# Nanobody interface with a Burkholderiales Hpt domain-containing protein

Target, the Hpt domain-containing protein: MPSSIELDAGQLARLRALDRDGRLLGRLATAFEHLLEGQQPRLAAARAEPPDRAALREAMHMLKSATRELGALHLAARCERLEQQDEGLDLHAELASFDTELAALRAALKRMTP

Starting nanobody (VHH): QVQLVESGGGSVQAGGSLRLSCAASGSLDFGLLEGWFRQAPGKEREGVAALSRNFGLAYYADSVKGRFTVSLDNAKNTVYLQMNSLKPEDTALYYCAAFKLRWSRGKIKITALYWGQGTQVTVSA

The site was mostly helical, with target leucines such as Leu18, Leu28 and Leu70 lying among Glu69 and several arginines. All structures and binding effects described here were computed, and none was measured. Numbering is sequential along each chain, without an antibody scheme. Each candidate introduced replacements into the incumbent, the best binder up to that point, and was compared with it.

## The CDR loops around target Arg68 to Leu73

The first candidate combined F30V in CDR1 with L101G in CDR3. Binder Phe30 had rested on target Arg68 and Leu73, and binder Leu101 on target Leu70. Predicted binding was far weaker. No reliable pose emerged, so the loss of hydrophobic bulk from both loops was only a plausible cause.

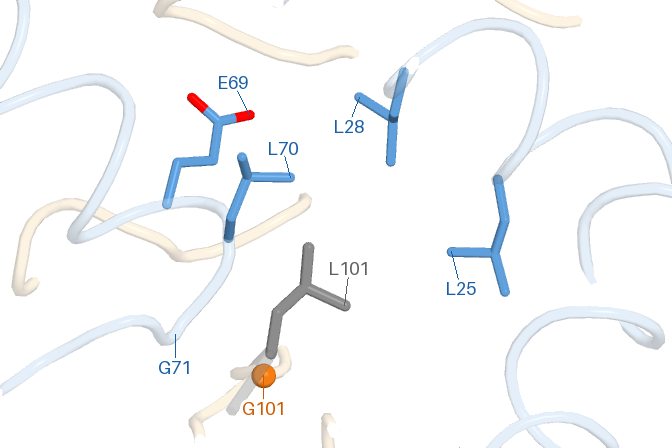
L101G near target Leu28, Glu69 and Leu70, with the old side chain gray, the new one orange and target residues blue. Throughout, dashed lines are the polar contacts of just the one model drawn; the discussion ignores those that don't recur across predictions.

F30E came next, with S52R and F55H in CDR2. Besides the Phe30 contacts, this involved the hydrogen bond from binder Ser52 to target Glu69, and binder Phe55's seat among target Leu28, Ala31, Phe32, Leu35, Ala66, Glu69 and Leu70. The set was expected to reduce affinity greatly. The binder could not be placed with confidence, but polar histidine may have suited that largely nonpolar pocket poorly.

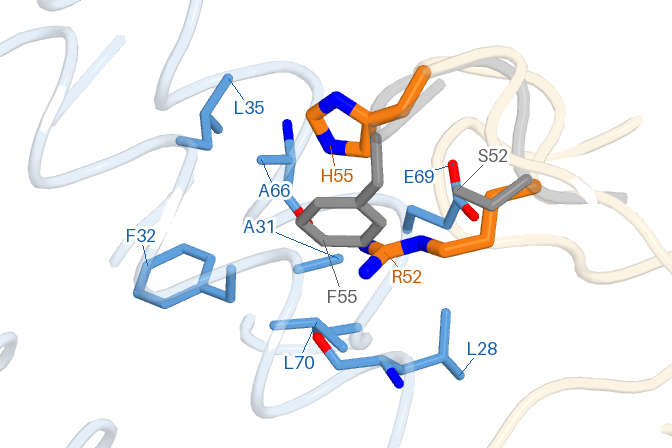
F55H and S52R laid onto the earlier pose, with target Leu28, Phe32, Glu69 and Leu70.

F55L changed the same pocket residue, alongside R102L in CDR3, where arginine had leaned on target Leu73. Predicted binding was stronger, and both replacements were carried forward. Binder Leu55 touched target Ala31, Phe32, Ala66 and Leu70 and added a backbone hydrogen bond to Glu69, while binder Leu102 stayed on target Leu73. Leucine may have fitted the pocket more comfortably, or removing a positive charge may have helped against this arginine-rich site.

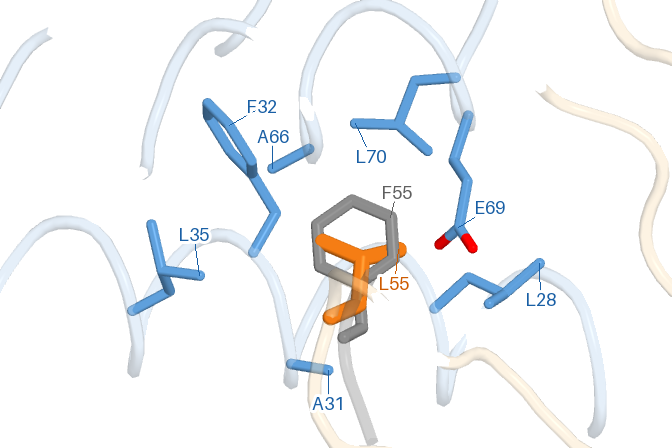
F55L among target Ala31, Phe32, Ala66, Glu69 and Leu70.

Another candidate paired F30P with I110S. Binder Phe30 had touched target Arg68, while Ile110 in CDR3 had covered target Arg14, Leu15 and Leu18, with backbone hydrogen bonds to Gln11 and Arg14. The pair was expected to reduce affinity. The pose shifted and both new residues only grazed the target, serine probably being too small and polar to cover the leucines.

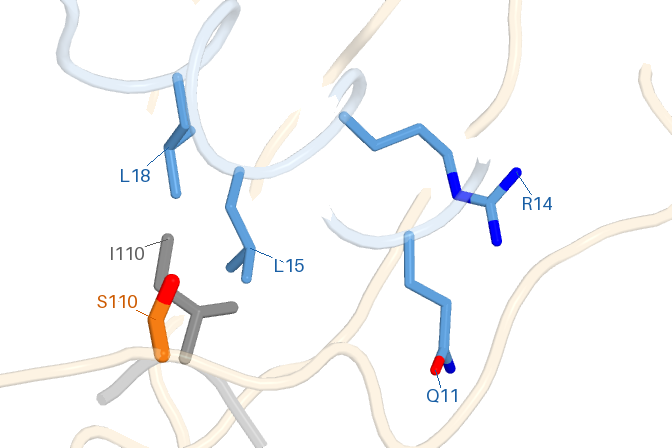
I110S beside target Gln11, Arg14, Leu15 and Leu18.

L55Y altered the CDR2 pocket leucine, together with A112D and L113R in CDR3, where Ala112 had brushed target Arg14 and Leu113 had lain against it. Much weaker binding was predicted. Without a trustworthy pose, the reasons were conjecture: tyrosine could have buried an unpaired hydroxyl, and the new arginine could have repelled target Arg14.

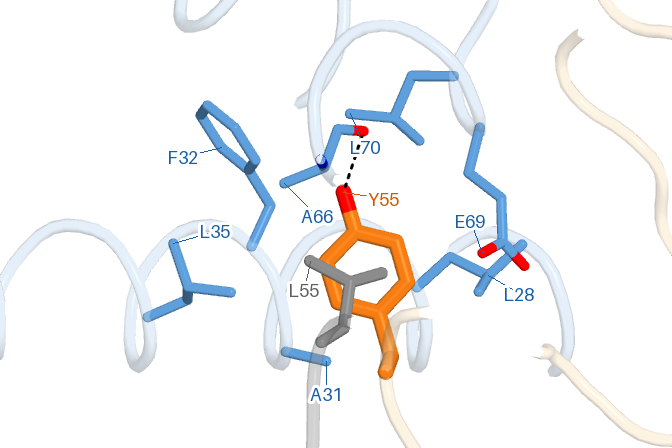
L55Y with target Leu28, Phe32, Leu35 and Leu70.

## CDR2 at target Glu69

S52G and R53E replaced two binder residues that had hydrogen-bonded to target Glu69, Ser52 by its side chain and Arg53 by its backbone. This candidate was expected to enhance affinity and became the incumbent. Both new residues made only marginal contact with Glu69, so the contacts did not explain the gain. A more negative binder may have suited the target's arginines.

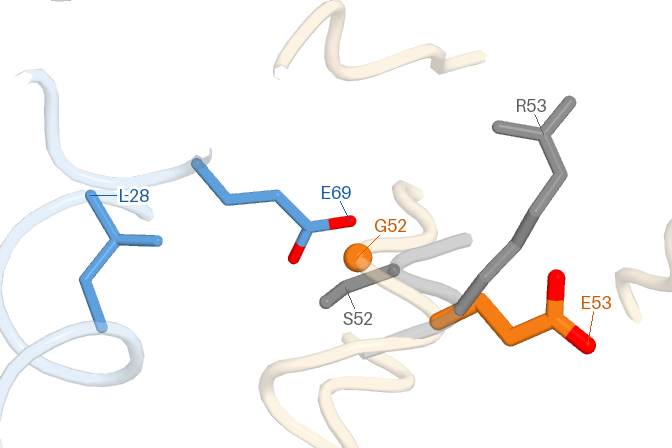
S52G and R53E near target Leu28 and Glu69.

G52A, N54A and A112E followed. Binder Gly52 had skimmed target Glu69, and binder Ala112 had no lasting contact. Binder Asn54 had touched target Ser65 and Glu69, bonding to the latter through both side chain and backbone. Predicted binding strengthened, and all three were kept. In the binder, Ala54 retained the packing and backbone bond, Glu53 gained a backbone bond to target Glu69, Ala52 made light contact and Glu112 stayed free. The alanines perhaps helped the loop present its backbone to the target carboxylate.

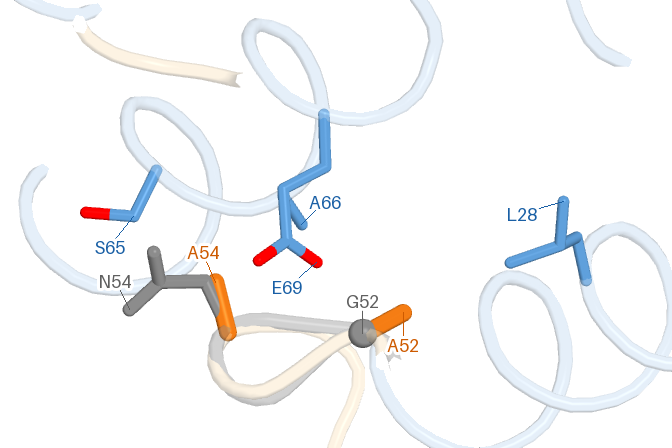
N54A and G52A beside target Leu28, Ser65, Ala66 and Glu69.

## Hydrophobic contacts across the target helices

The next candidate carried A58T, W103F and I110V. Ala58 in CDR2 had no stable partner, and binder Ile110 lay on target Arg14, Leu15 and Leu18. Trp103 in CDR3 had covered target Ala72, Ala104, Leu105 and Ala108, with a backbone bond to Gly71. Predicted binding was essentially unchanged, and the incumbent stayed. Binder Phe103 and Val110 preserved those contacts and Thr58 just reached target Arg27, suggesting that somewhat smaller hydrophobes were tolerated at both CDR3 positions.

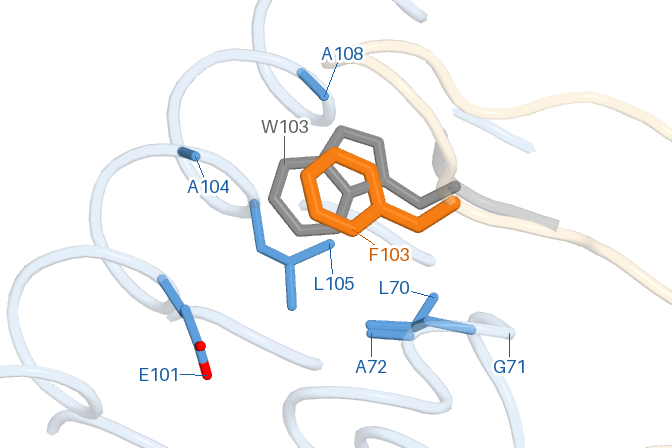
W103F against target Gly71, Ala72, Ala104, Leu105 and Ala108.

I110V was then combined with L33G in CDR1, where leucine had pressed against target Glu69. A large reduction in affinity was expected. Binder Gly33 made no steady contact, while Val110 kept its packing but lacked the backbone bond to target Arg14. Since the previous candidate had tolerated valine, L33G was the likelier cause, through lost packing or a looser loop.

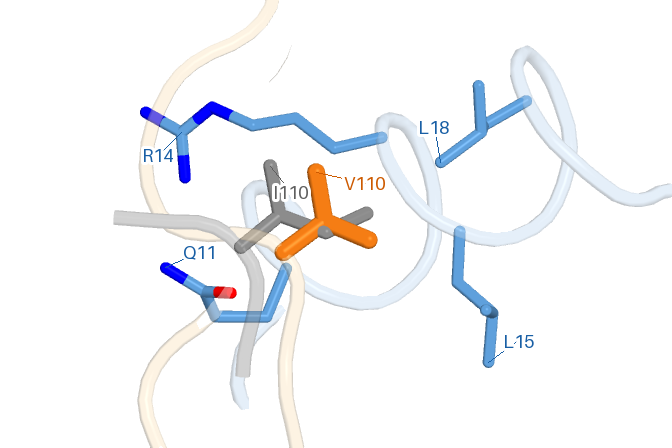
I110V beside target Gln11, Arg14, Leu15 and Leu18.

L55V and G106I changed the binder leucine lying on target Ala31, Phe32, Ala66 and Leu70, and a CDR3 glycine whose backbone bonded to target Arg111. Predicted binding came out weaker. Binder Ile106 kept that bond, but Val55 missed target Phe32, and binder Ile110 let go of target Arg14. Valine may have been too short for the pocket.

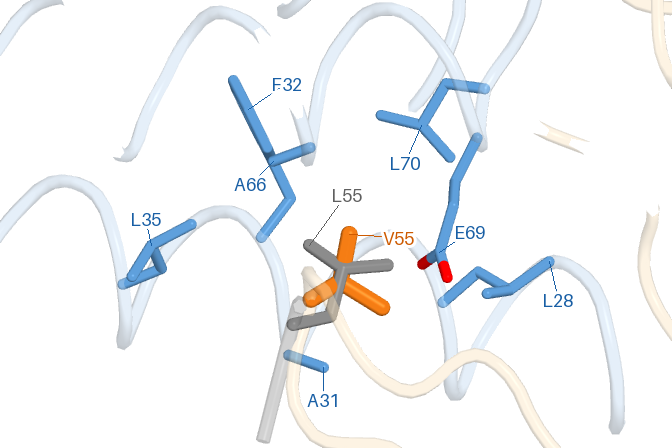
L55V among target Ala31, Phe32, Ala66 and Leu70.

F30Y, F99Y and L113I were tried together. Binder Phe30 had contacted target Arg68; in CDR3, Phe99 had met target Leu18, and binder Leu113 both Arg14 and Leu18. The combination was expected to reduce affinity sharply. In a shifted pose, binder Tyr30 scarcely reached target Arg68, binder Tyr99 added target Leu15, and binder Ile113 moved to target Leu7 and Gln11. Framework Asp62 lost its salt bridge to target Arg23, so the shift probably cost more than the new contacts returned.

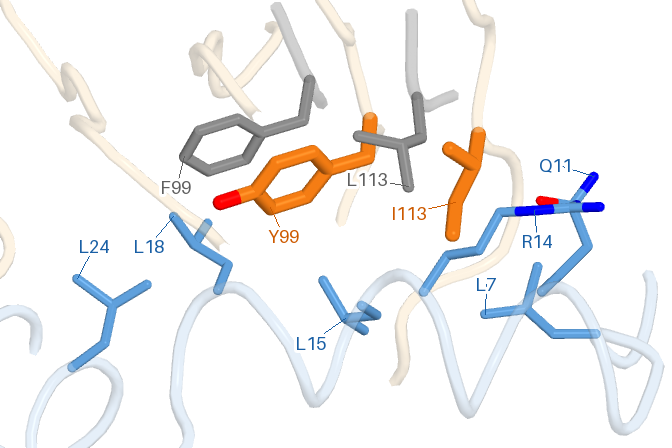
L113I and F99Y with target Leu7, Gln11, Arg14, Leu15 and Leu18.

Y59F was paired with T111I. Tyr59 in CDR2 had spanned target Arg23, Leu24 and Arg27, while Thr111 in CDR3 had lightly touched target Arg14. Binding was predicted to be far weaker. The pose moved, binder Phe59 lost target Arg23, binder Ile111 grazed target Ile5, and the salt bridge from framework Glu44 to target Arg20 broke. Both replacements removed a hydroxyl near an arginine, where polarity may have been preferred.

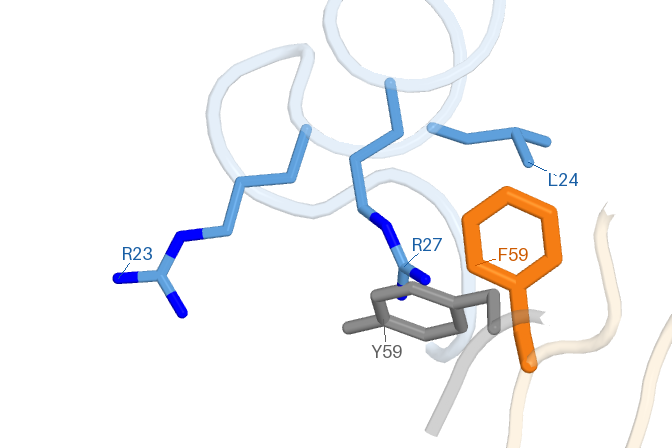
Y59F beside target Arg23, Leu24 and Arg27.

L55M revisited the pocket leucine, accompanied by I108P in CDR3, where isoleucine had rested on target Met112. This gave weaker predicted binding. Binder Met55 touched target Leu28, Phe32, Ala66, Glu69 and Leu70, and binder Pro108 still met Met112, so contacts offered little explanation. Methionine's flexibility or proline's backbone constraint might have been responsible.

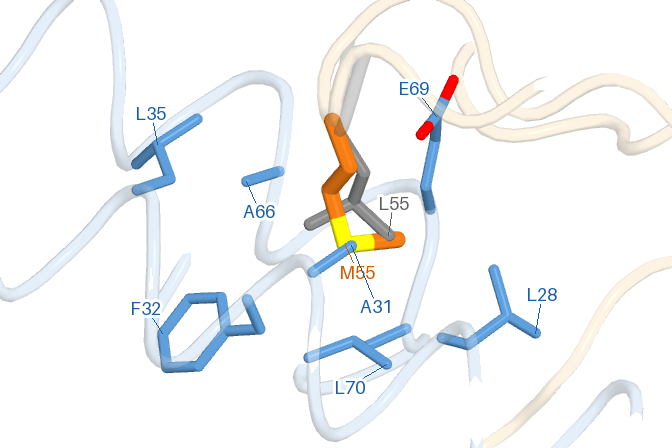
L55M among target Leu28, Phe32, Ala66, Glu69 and Leu70.

## CDR3 between target Arg14 and Arg111

E53N, G106E and I110E altered binder residues whose backbones had bonded to target Glu69, Arg111 and Arg14, respectively; the isoleucine had also covered target Leu15 and Leu18. They were expected to reduce affinity severely. Binder Asn53 kept its bond, but the pose shifted, neither new glutamate held a contact, and binder Trp103 lost its bond to target Gly71. A charge facing the leucines probably helped dislodge CDR3.

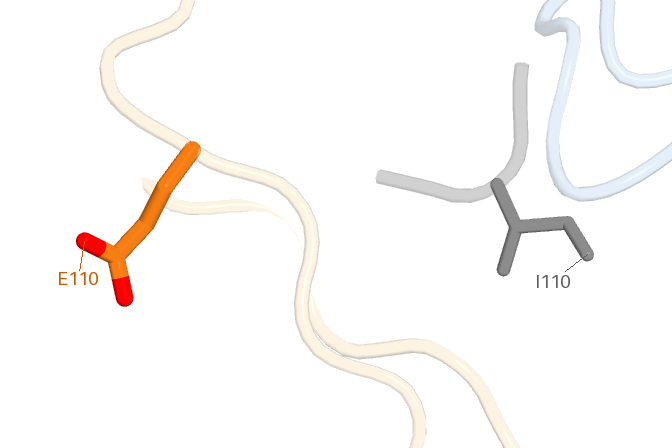
I110E with the old binder laid onto the new pose and no target residue near enough to draw.

F30W, F99L and G106H replaced the binder's contacts with target Arg68, Leu18 and Arg111, in that order. Predicted binding was much weaker. In the binder, His106 maintained the backbone bond, but Trp30 and Leu99 hardly reached their partners, and Asp62 lost its salt bridge to target Arg23. The phenylalanines may have supplied shapes that other hydrophobes could not.

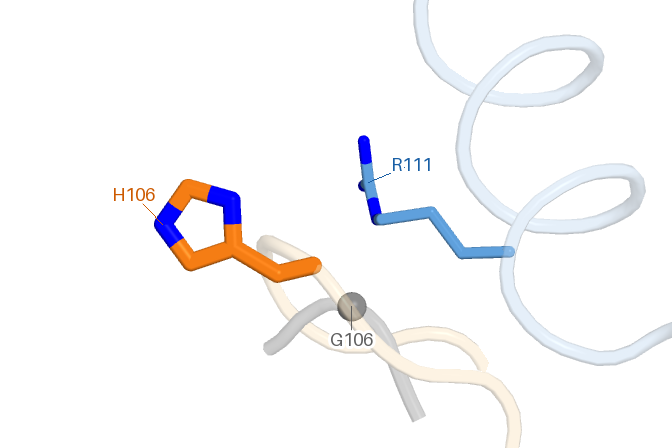
G106H beside target Arg111.

L33I, W103F and T111E formed a further candidate. Binder Leu33 had lain on target Glu69, binder Trp103 on the patch around target Leu105, and binder Thr111 loosely by target Arg14. The set was expected to enhance affinity and replaced the incumbent. Binder Ile33 added target Leu28, binder Glu111 formed a backbone bond to target Arg14, and binder Phe103 kept the tryptophan's contacts. W103F had appeared earlier in a neutral candidate, so the gain more likely came from the extra packing or the acidic residue near Arg14.

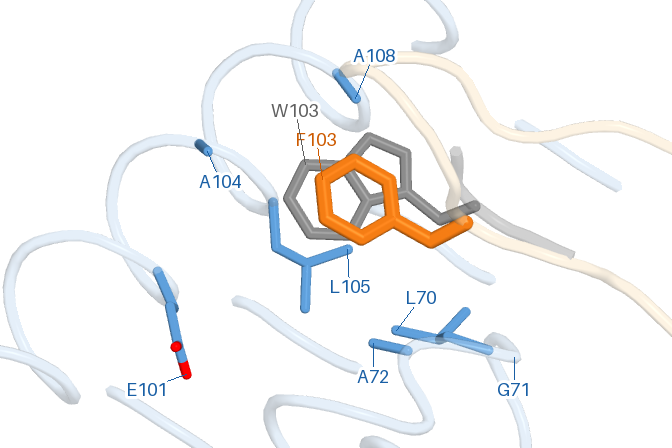
W103F with target Gly71, Ala72, Ala104, Leu105 and Ala108.

## The whole interface

That candidate was the best overall, with a confidently modelled interface and far stronger predicted binding than the start. It carried L33I, S52A, R53E, N54A, F55L, R102L, W103F, T111E and A112E.

Final nanobody: QVQLVESGGGSVQAGGSLRLSCAASGSLDFGLIEGWFRQAPGKEREGVAALAEALGLAYYADSVKGRFTVSLDNAKNTVYLQMNSLKPEDTALYYCAAFKLLFSRGKIKIEELYWGQGTQVTVSA

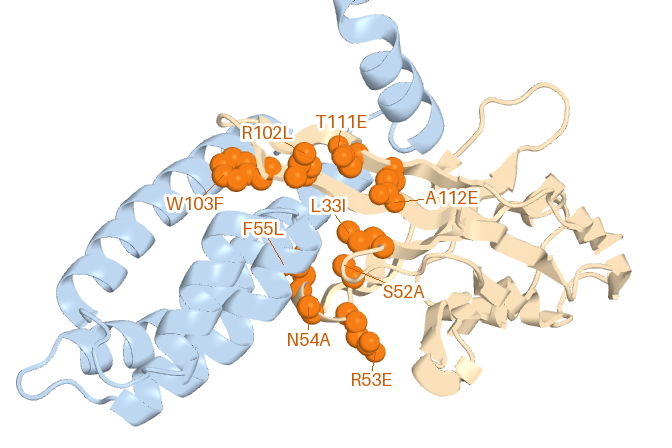
The final complex, with the target pale blue, the binder pale orange and side chains differing from the start as orange spheres.

Because replacements always came in groups, preferences at single positions remained inferences. The predictions favored well-fitted hydrophobic binder side chains: leucine at 55 in the pocket by target Phe32, isoleucine at 33 against target Leu28, an aromatic ring at 103 by target Leu105, and isoleucine or possibly valine at 110 over target Leu15 and Leu18. They also favored keeping binder Phe30, Tyr59, Phe99, Leu101, Gly106, Ile108 and Leu113.

Around that core, the better-predicted binders had small residues at 52 and 54, CDR2 backbone bonds to target Glu69, glutamates at 53, 111 and 112, and framework salt bridges to target Arg20 and Arg23. The predictions disfavored candidates with polar or charged side chains at binder positions 55 and 110, glycine in place of a packing leucine, or replacements that shifted the pose, even when those looked chemically conservative.